# Side-chain changes in a nanobody designed against an XRE family regulator

The target is an XRE family transcriptional regulator from Paenibacillaceae, or possibly one domain of it.

Target sequence: MAKRRFVTNIQEVRKERGMTQQEVGQGFRKPVDITMISRWERGVVRPTATNLLELARVLKINPAKLHFVEDRQDSL

Starting nanobody, numbered sequentially along the chain: QVQLQESGGGLVQPGGSLRLSCIASGRTSSIELMGWFRQVPGKERTFVSGIILDSGDTYYVNSVKGRFTISRDRAKNTVYLQMNSLKPEDTAVYYCAAYDSRRSVWYWGQGTQVTVSS

Folding the sequences together gives this model.
């Protein structure tokens, strides 16, 4: 059961570029499996700094415009 | 808190060179990436170059490849951008940036003006 930790815009950017998850993963210098692309898009895990820069390059977007806002819930 | 301070900007003729420096201070232990963005009036900041602090791996936007070189001095928490063969289209305010991938937060410096004009 995957729990979302982050609100992210990766999927929106990918769809705006008309790319499949496989095309994004194949664009990395070390290809990334669609399972990992899906996990980033669903906010289950955030990319490393290296993978953030690779995502930005493949998606042709400023890396500072890729967002991963933590979806935290406060404890009582 | 992470504070970034740029220096080294200025006015230079086309074909000239400048070296930018950026010193990071504060809670820097979680910073994994440092780099440079630039901004012209009326437009958004755009990525120029970055360096992964642990590995030393470097990244460049295509328009600066072969002309700009990013480097780091880990002992001084400092990154440098050596800018050679400068063109008028490189004119911008250059911002040092630092990325905390654990928090997914970017920190920004105040910016330093680079002007390339004949």
């Amino acid at each position: 059961m995957a729990k979302r930790r982050f609100v992210t815009n990766i999927q929106e950017v990918r769809k705006e570029r008309g790319m499949t998850q496989q095309e994004v993963g194949q664009g990395f210098r070390k290809p990334v499996d669609i399972t990992m692309i899906s996990r980033w898009e669903r906010g289950v895990v955030r990319p490393t700094a290296t993978n953030l820069l690779e995502l930005a390059r493949v998606l042709k977007i400023n890396p500072a415009k890729l967002h991963f806002v933590e979806d935290r819930q406060d404890s009582l | 808190q992470v504070q970034l301070q740029e220096s080294g900007g200025g006015l230079v003729q086309p074909g000239g060179s400048l070296r930018l420096s950026c010193i990071a201070s504060g809670r820097t232990s979680s910073i994994e990436l440092m780099g440079w963005f630039r901004q012209v009036p009326g437009k958004e900041r755009t990525f120029v170059s970055g360096i992964i602090l642990d590995s030393g791996d470097t990244y460049y936007v295509n328009s600066v490849k072969g002309r700009f070189t990013i480097s780091r001095d880990r002992a001084k928490n400092t990154v440098y951008l050596q800018m050679n063969s400068l063109k008028p289209e490189d004119t911008a305010v250059y911002y040092c940036a630092a990325y905390d991938s654990r928090r997914s937060v970017w920190y920004w410096g105040q910016g330093t003006q680079v002007t390339v004009s004949s």

All structures and outcomes here come from computation, and none from experiment.

## 1. Positions 32, 33 and 101

Applied to the starting design, threonine in place of Glu32, phenylalanine in place of Leu33 and arginine in place of Ser101 are predicted to disfavor binding strongly. In CDR1, both Glu32 and Leu33 rest against the target's Ala49. Their replacements lose this contact, although Phe33 still meets the target's Leu53. In CDR3, Arg101 hydrogen-bonds to the target's Arg46 but brings two positive charges close together. Either effect could contribute, and the starting sequence remains the working design.

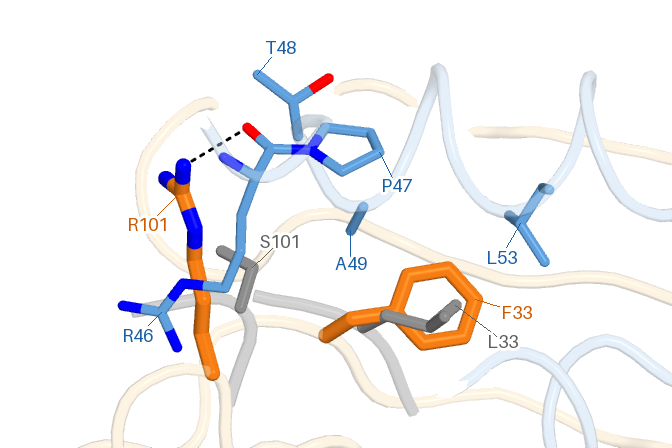
Arg101 and Phe33 near the target's Arg46, Ala49 and Leu53, with old side chains gray, new ones orange and target residues blue. Throughout, dashed lines are the polar contacts of just the one model drawn; the text counts only contacts that most of the models share.

## 2. Positions 33 and 101

When arginine in place of Leu33 and threonine in place of Ser101 are introduced into the working design, predicted binding is greatly weakened. The variant cannot be placed reliably on the target, so its contacts are unknown. A charged arginine plausibly suits the nonpolar patch at the target's Ala49 and Leu53 poorly, but its effect cannot be separated from the threonine's.

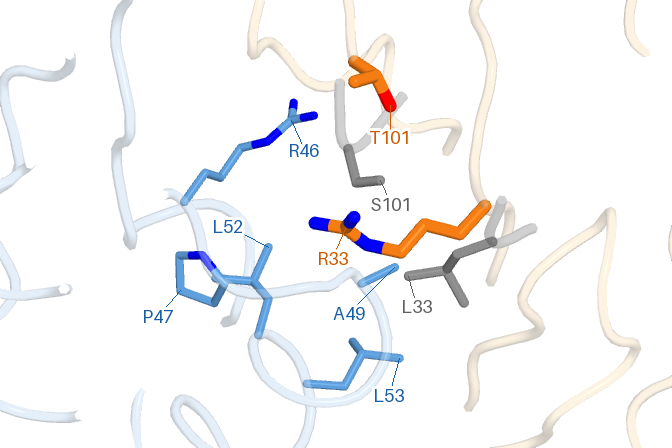
Arg33 and Thr101, shown with the target's Arg46, Ala49, Leu52 and Leu53.

## 3. Position 101

With aspartate in place of Ser101, the binder is predicted to roughly match the working design. Asp101 keeps the backbone hydrogen bond to the target's Arg46 and adds a bond to the backbone of Ala49. The binder's Ser104 gains a bond to Arg46 but leaves the target's Phe68, while Tyr59 reaches the target's Arg29. These shifts bring no net benefit, and serine stays.

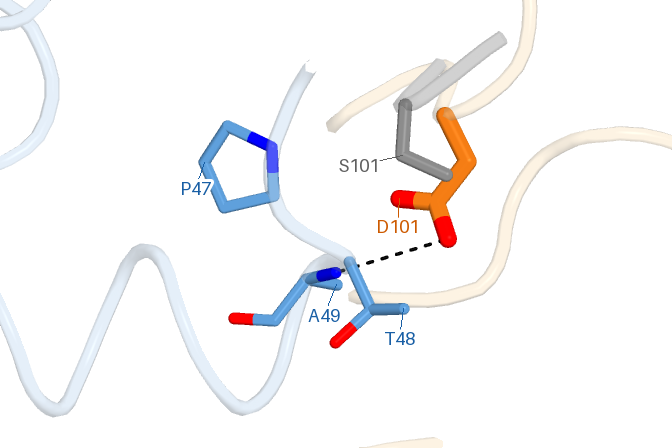
Asp101 beside the target's Pro47, Thr48 and Ala49.

## 4. Positions 32 and 102

A variant with glutamine in place of Glu32 and serine in place of Arg102 is predicted to bind more strongly than the working design. Gln32 only grazes the target's Ala49. Ser102, however, forms a backbone hydrogen bond to the target's Arg46, which Arg102 hardly reaches. The binder's Ser104 also bonds to Arg46, and Tyr59 meets the target's Arg29. Removing a positive charge may help CDR3 settle beside Arg46, though neither change is tested alone. Both are carried forward.

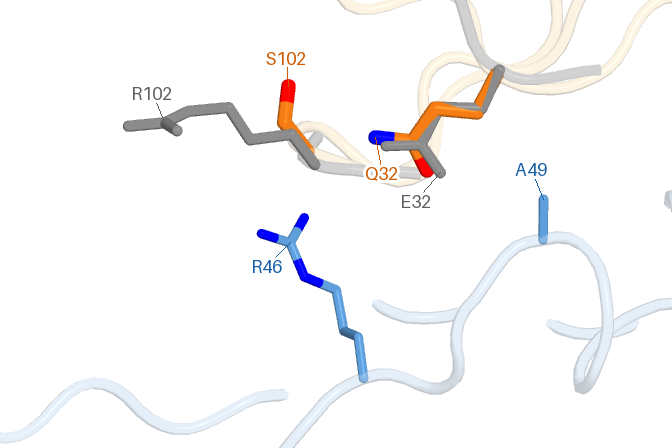
Gln32 and Ser102 with the target's Ala49 and Arg46.

## 5. Positions 59 and 101

Next to the working design, the variant with methionine in place of Tyr59 and glycine in place of Ser101 is expected to bind about equally well. In CDR2, Tyr59 lies against the target's Arg29 and Leu53; the flexible methionine keeps Leu53 and trades Arg29 for Glu54. Gly101 preserves the bond to the target's Arg46, since a backbone interaction needs no side chain. Neither change is retained.

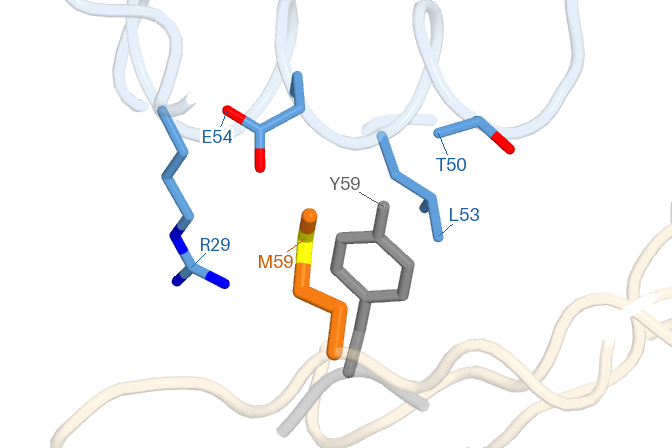
Met59 among the target's Arg29, Thr50, Leu53 and Glu54.

## 6. Positions 33, 59 and 99

Predicted binding with threonine in place of Leu33, leucine in place of Tyr59 and phenylalanine in place of Tyr99 worsens sharply. No dependable arrangement of the complex emerges. All three original residues touch the target's helical surface: Leu33 at Ala49 and Leu53, Tyr59 at Arg29 and Leu53, and Tyr99 of CDR3 at Leu52. Disturbing them together may undermine that fit, but no single change can be blamed.

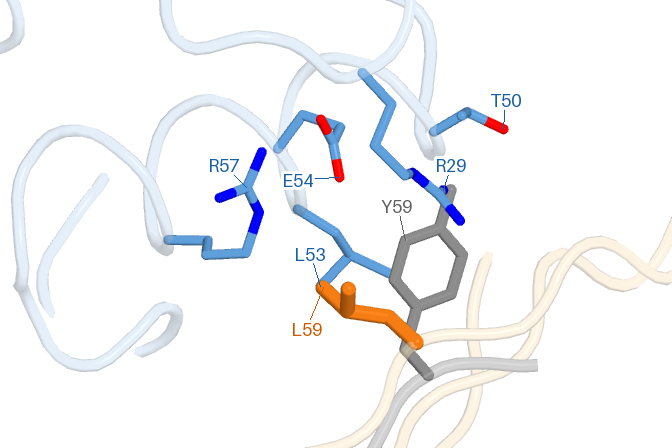
Leu59, shown with the target's Arg29, Thr50, Leu53, Glu54 and Arg57.

## 7. Positions 59, 102 and 104

Applied to the working design, tryptophan in place of Tyr59, glutamine in place of Ser102 and alanine in place of Ser104 favor binding in the prediction. Trp59 keeps the target's Arg29 and Leu53, extends over Thr50 and Glu54, and hydrogen-bonds to Glu54. An indole suits such a mixed surface, offering both a broad nonpolar face and an NH donor. The neighboring Thr58 gains a backbone bond to the target's Arg29.

Gln102 maintains its backbone bond to the target's Arg46, while Ala104 rests against Arg46, giving up serine's hydrogen bond to it and the contact with Phe68. The wider reach of Trp59 is a plausible source of the gain, but the credit is shared, and all three changes enter the working design.

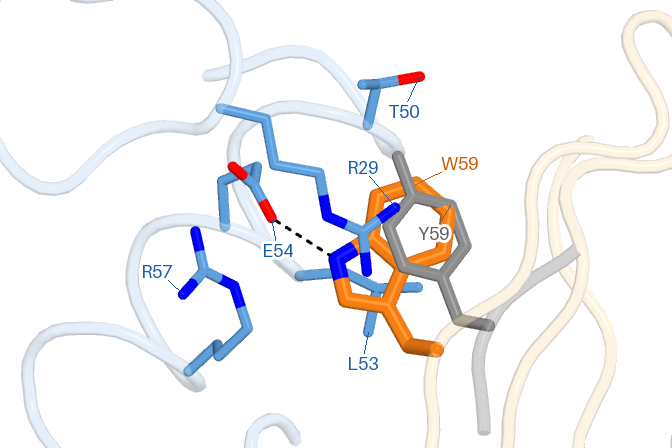
Trp59 with the target's Arg29, Thr50, Leu53, Glu54 and Arg57.

## 8. Positions 33 and 99

When arginine in place of Leu33 and phenylalanine in place of Tyr99 are introduced, binding is predicted to be far weaker. Again the binder's position on the target is uncertain. Arg33 would bring charge to the target's Ala49 and Leu53, and Phe99 removes a hydroxyl from the ring beside Leu52. Each has appeared in an earlier unfavorable combination, and neither is isolated.

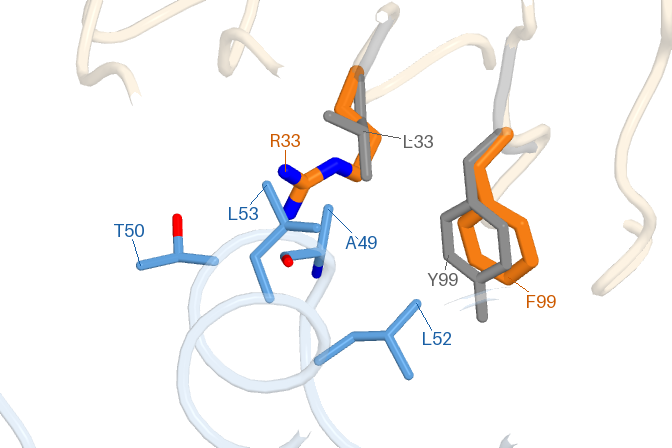
Arg33 and Phe99, overlaid on the earlier design's pose, near the target's Ala49, Thr50, Leu52 and Leu53.

## 9. Positions 52, 59 and 102

With phenylalanine in place of Ile52, tyrosine in place of Trp59 and serine in place of Gln102, the binder is predicted to underperform the working design by a wide margin. Phe52, in CDR2, spreads from the target's Ala49 onto Thr50 and Leu53, while the binder's Leu33 loses Ala49. Tyr59 bonds to the target's Glu54 but relinquishes Arg29 and Thr50, and Thr58 loses its bond to Arg29. Ser102 still bonds to the target's Arg46. The new phenyl ring may crowd its neighbors, compounding the loss of the indole.

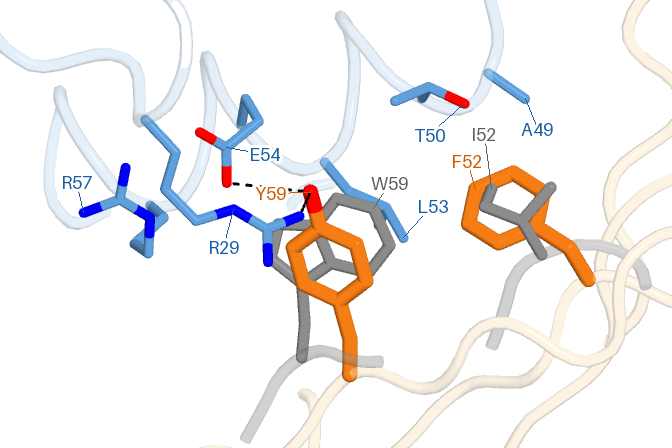
Tyr59 and Phe52 with the target's Arg29, Ala49, Thr50, Leu53 and Glu54.

## 10. Positions 101 and 106

A variant with threonine in place of Ser101 and tyrosine in place of Trp106 is predicted to bind much more weakly than the working design. Thr101 makes a backbone bond to the target's Arg46, which Ser101 now only brushes. Tyr106, in CDR3, meets the target's Pro63 and Ala64 just as tryptophan does. These contacts do not explain the loss; a smaller ring or a branched threonine may simply fit less well.

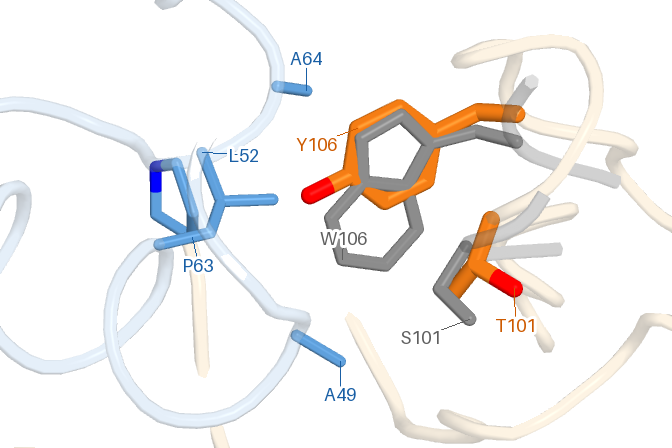
Tyr106 and Thr101 with the target's Ala49, Leu52, Pro63 and Ala64.

## 11. Position 33

Next to the working design, the variant with alanine in place of Leu33 is predicted to bind better. Alanine makes only faint contact with the target's Ala49 and Leu53, both of which leucine presses against. The gains lie with its neighbors: Gln32 now rests on Ala49 and hydrogen-bonds to its backbone, and Ile52 reaches the target's Thr50. A smaller side chain apparently lets the surrounding loops close onto the helix. Ala33 is carried forward.

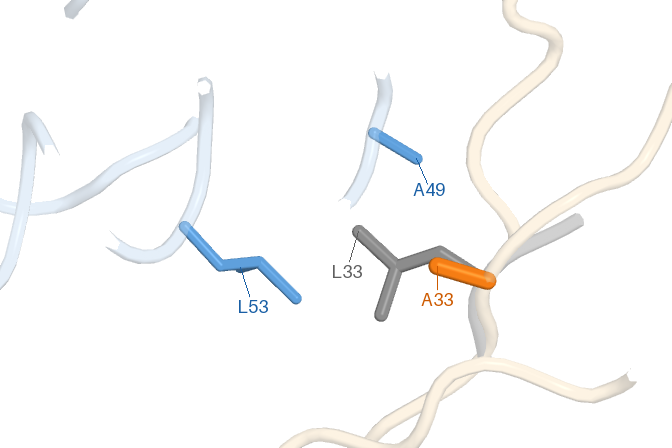
Ala33 facing the target's Ala49 and Leu53.

## 12. Positions 32, 59 and 102

Predicted binding with tyrosine in place of Gln32, tyrosine in place of Trp59 and serine in place of Gln102 worsens. Tyr32 loses the amide's bond to the backbone of the target's Ala49 and scarcely contacts that residue. Tyr59 keeps most of tryptophan's partners, now including the target's Arg57, but misses Thr50. Ser102 preserves the bond to the target's Arg46. The binder's Ile52 gains the target's Leu53, while framework Phe37 loses Asn62. The losses at Ala49 and Thr50 may both matter.

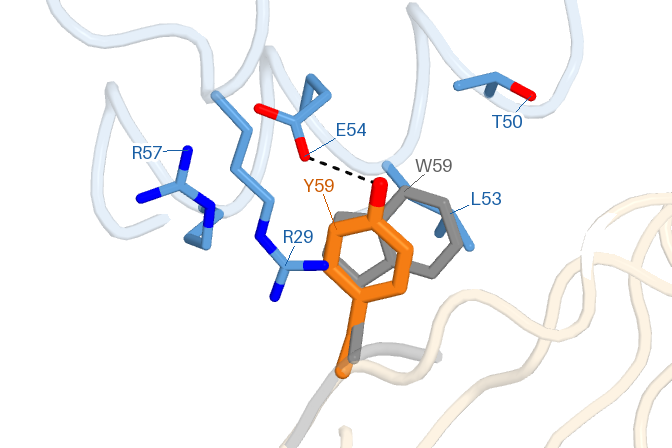
Tyr59 among the target's Arg29, Thr50, Leu53, Glu54 and Arg57.

## 13. Positions 33 and 59

Applied to the working design, phenylalanine in place of Ala33 and tyrosine in place of Trp59 are predicted to disfavor binding markedly. Phe33 leans on the target's Leu53, and the binder's Trp106 loses its own contact there. Tyr59 retains the bond to the target's Glu54 but reaches neither Thr50 nor Arg57. The drop exceeds that of the preceding variant, which also carries Tyr59, suggesting that bulk at position 33 is costly.

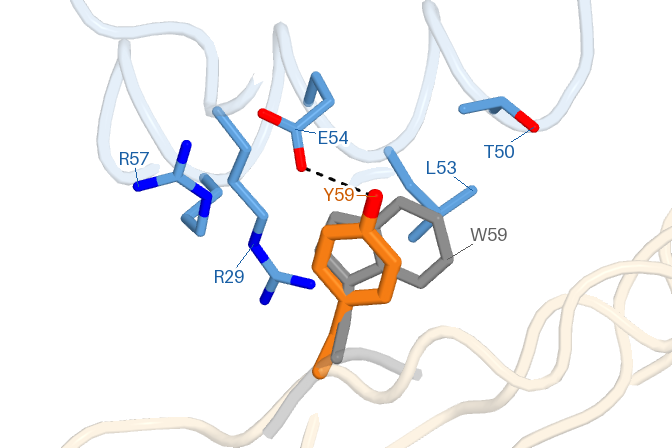
Tyr59, shown with the target's Arg29, Thr50, Leu53, Glu54 and Arg57.

## 14. Position 99

When glutamate is introduced in place of Tyr99, predicted binding is weakened. Glu99 forms a salt bridge with the target's Arg46 and still touches Leu52, but loses the contact tyrosine now makes with Ala49. The binder's Gln32 no longer rests against Ala49, and Trp106 leaves the target's Leu53. The charge pair seems unable to repay the packing that the ring supports, so tyrosine stays.

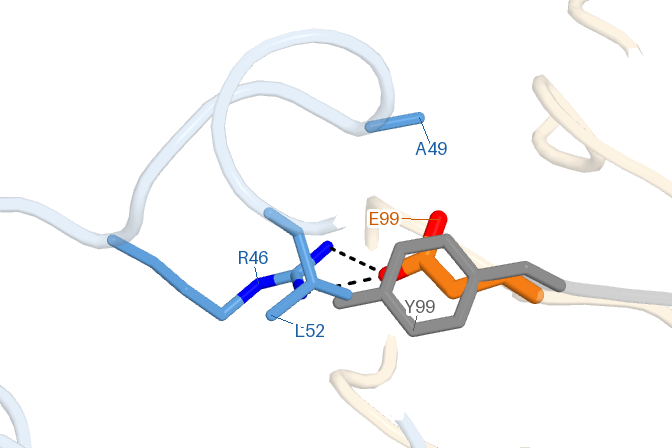
Glu99 with the target's Arg46, Ala49 and Leu52.

## 15. Position 103

With tyrosine in place of Arg103, the binder is expected to match the working design approximately. Both side chains lie at the edge of the interface in CDR3, only skimming the target's Arg46. This probably explains why exchanging a charge for a ring matters so little. Arginine is kept.

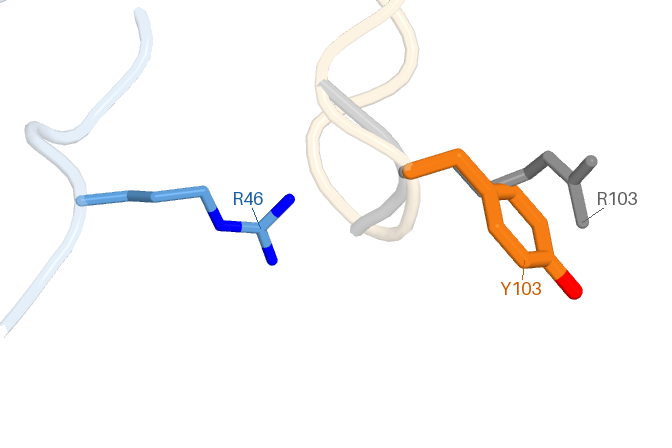
Tyr103 near the target's Arg46.

## 16. Position 33

A variant with tyrosine in place of Ala33 is predicted to bind far more weakly than the working design. Tyr33 gains firm contact with the target's Leu53, but Gln32 loses both its hydrogen bond and its packing at Ala49, and framework Phe37 loses the target's Ala64. Because this change stands alone, it is the clearest sign that a large ring here displaces more useful contacts than it supplies.

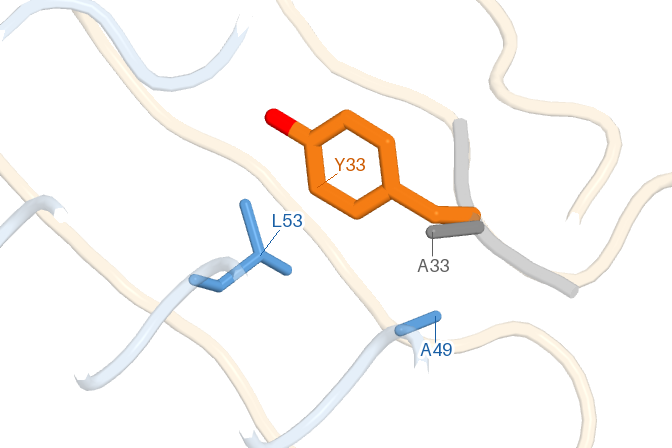
Tyr33 opposite the target's Ala49 and Leu53.

## 17. Positions 58, 99 and 104

Next to the working design, the variant with proline in place of Thr58, arginine in place of Tyr99 and proline in place of Ala104 is predicted to bind much worse. Pro58 loses the backbone bond to the target's Arg29. Arg99 keeps the target's Leu52 but loses Ala49 and sets a positive charge near Arg46. Pro104 adds contact with the target's Phe68, yet Gln102 loses its bond to Arg46. Trp59 and Trp106 also withdraw from the target's Arg57 and Leu53, respectively. Repulsion and constrained loop backbones may both contribute.

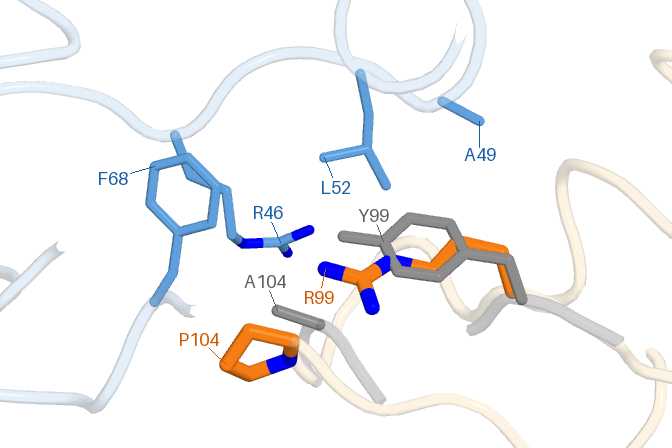
Arg99 and Pro104 with the target's Arg46, Ala49, Leu52 and Phe68.

## 18. Position 103

Predicted binding with lysine in place of Arg103 holds about level. Lysine keeps the positive charge and, like arginine and tyrosine, has only marginal contact with the target's Arg46. The position appears tolerant, and the working design is unchanged.

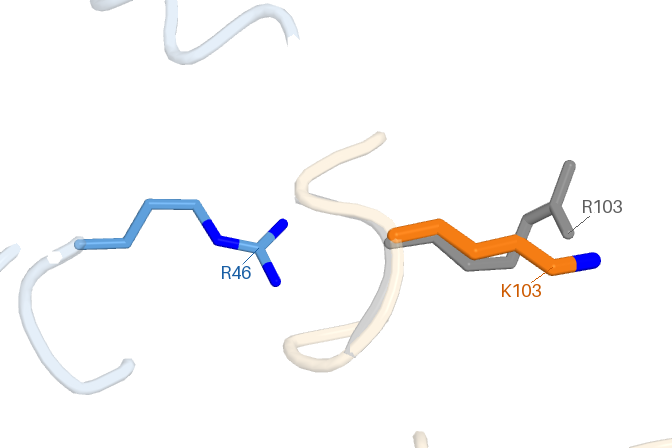
Lys103 near the target's Arg46.

## 19. Positions 59 and 102

Applied to the working design, tyrosine in place of Trp59 and arginine in place of Gln102 disfavor binding in the prediction. Tyr59 again bonds to the target's Glu54 but misses Thr50, while Ile52 gains the target's Leu53. Arg102 keeps the backbone bond to the target's Arg46, although it returns a positive charge to that loop. The smaller ring, the charge or both may be responsible, and neither change is retained.

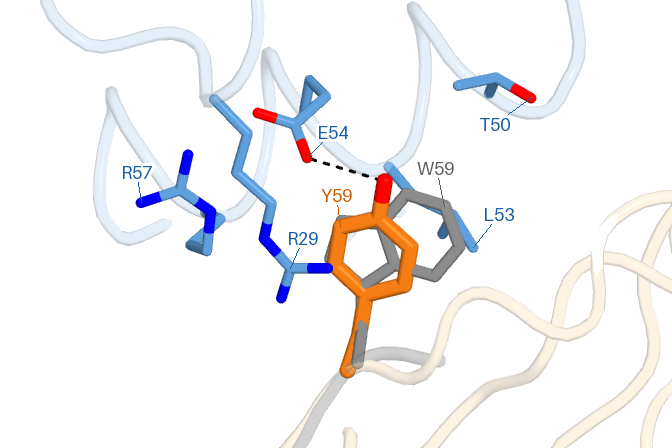
Tyr59 alongside the target's Arg29, Thr50, Leu53, Glu54 and Arg57.

## The resulting design

The best design overall is variant 11, which carries Gln32, Ala33, Trp59, Gln102 and Ala104. It is predicted to bind far better than the starting nanobody, and its interface is modelled with confidence.

Final sequence: QVQLQESGGGLVQPGGSLRLSCIASGRTSSIQAMGWFRQVPGKERTFVSGIILDSGDTWYVNSVKGRFTISRDRAKNTVYLQMNSLKPEDTAVYYCAAYDSQRAVWYWGQGTQVTVSS

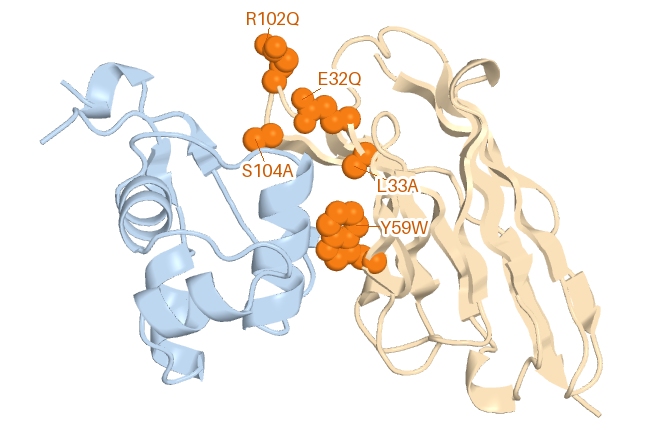
The final complex, with the target pale blue, the binder pale orange and the side chains that differ from the start as orange spheres.

## What the predictions favor against this target

The predictions favor close coverage of the target's helical surface from Ala49 to Arg57. On the binder, this calls for a broad ring with a hydrogen-bond donor at position 59, best supplied by tryptophan, and for tyrosine rather than a charged residue at 99. Alanine at 33 appears to leave room for Gln32 and Ile52 to engage the target's Ala49 and Thr50.

The target's loop arginines are held through the binder's backbone, Arg29 by Thr58 and Arg46 by Gln102, with the small Ala104 alongside Arg46. Binder position 101 tolerates serine, glycine or aspartate, and 103 accepts arginine, lysine or tyrosine. The target's Asn62 to Lys65 stretch is met by Trp106 and by framework residues that are never varied: aromatic Phe37, Phe47 and Trp108, the backbone of Arg45, and Glu44 in a salt bridge with Lys65.

The clearest things to avoid are a large ring at binder position 33 and trading the ring at 99 for a salt bridge. On the weaker evidence of combined changes, the predictions also disfavor arginine at 33, added positive charge at 99, 101 or 102, phenylalanine at 52 or 99, tyrosine at 32 or 106, threonine at 101, and proline at 58 or 104.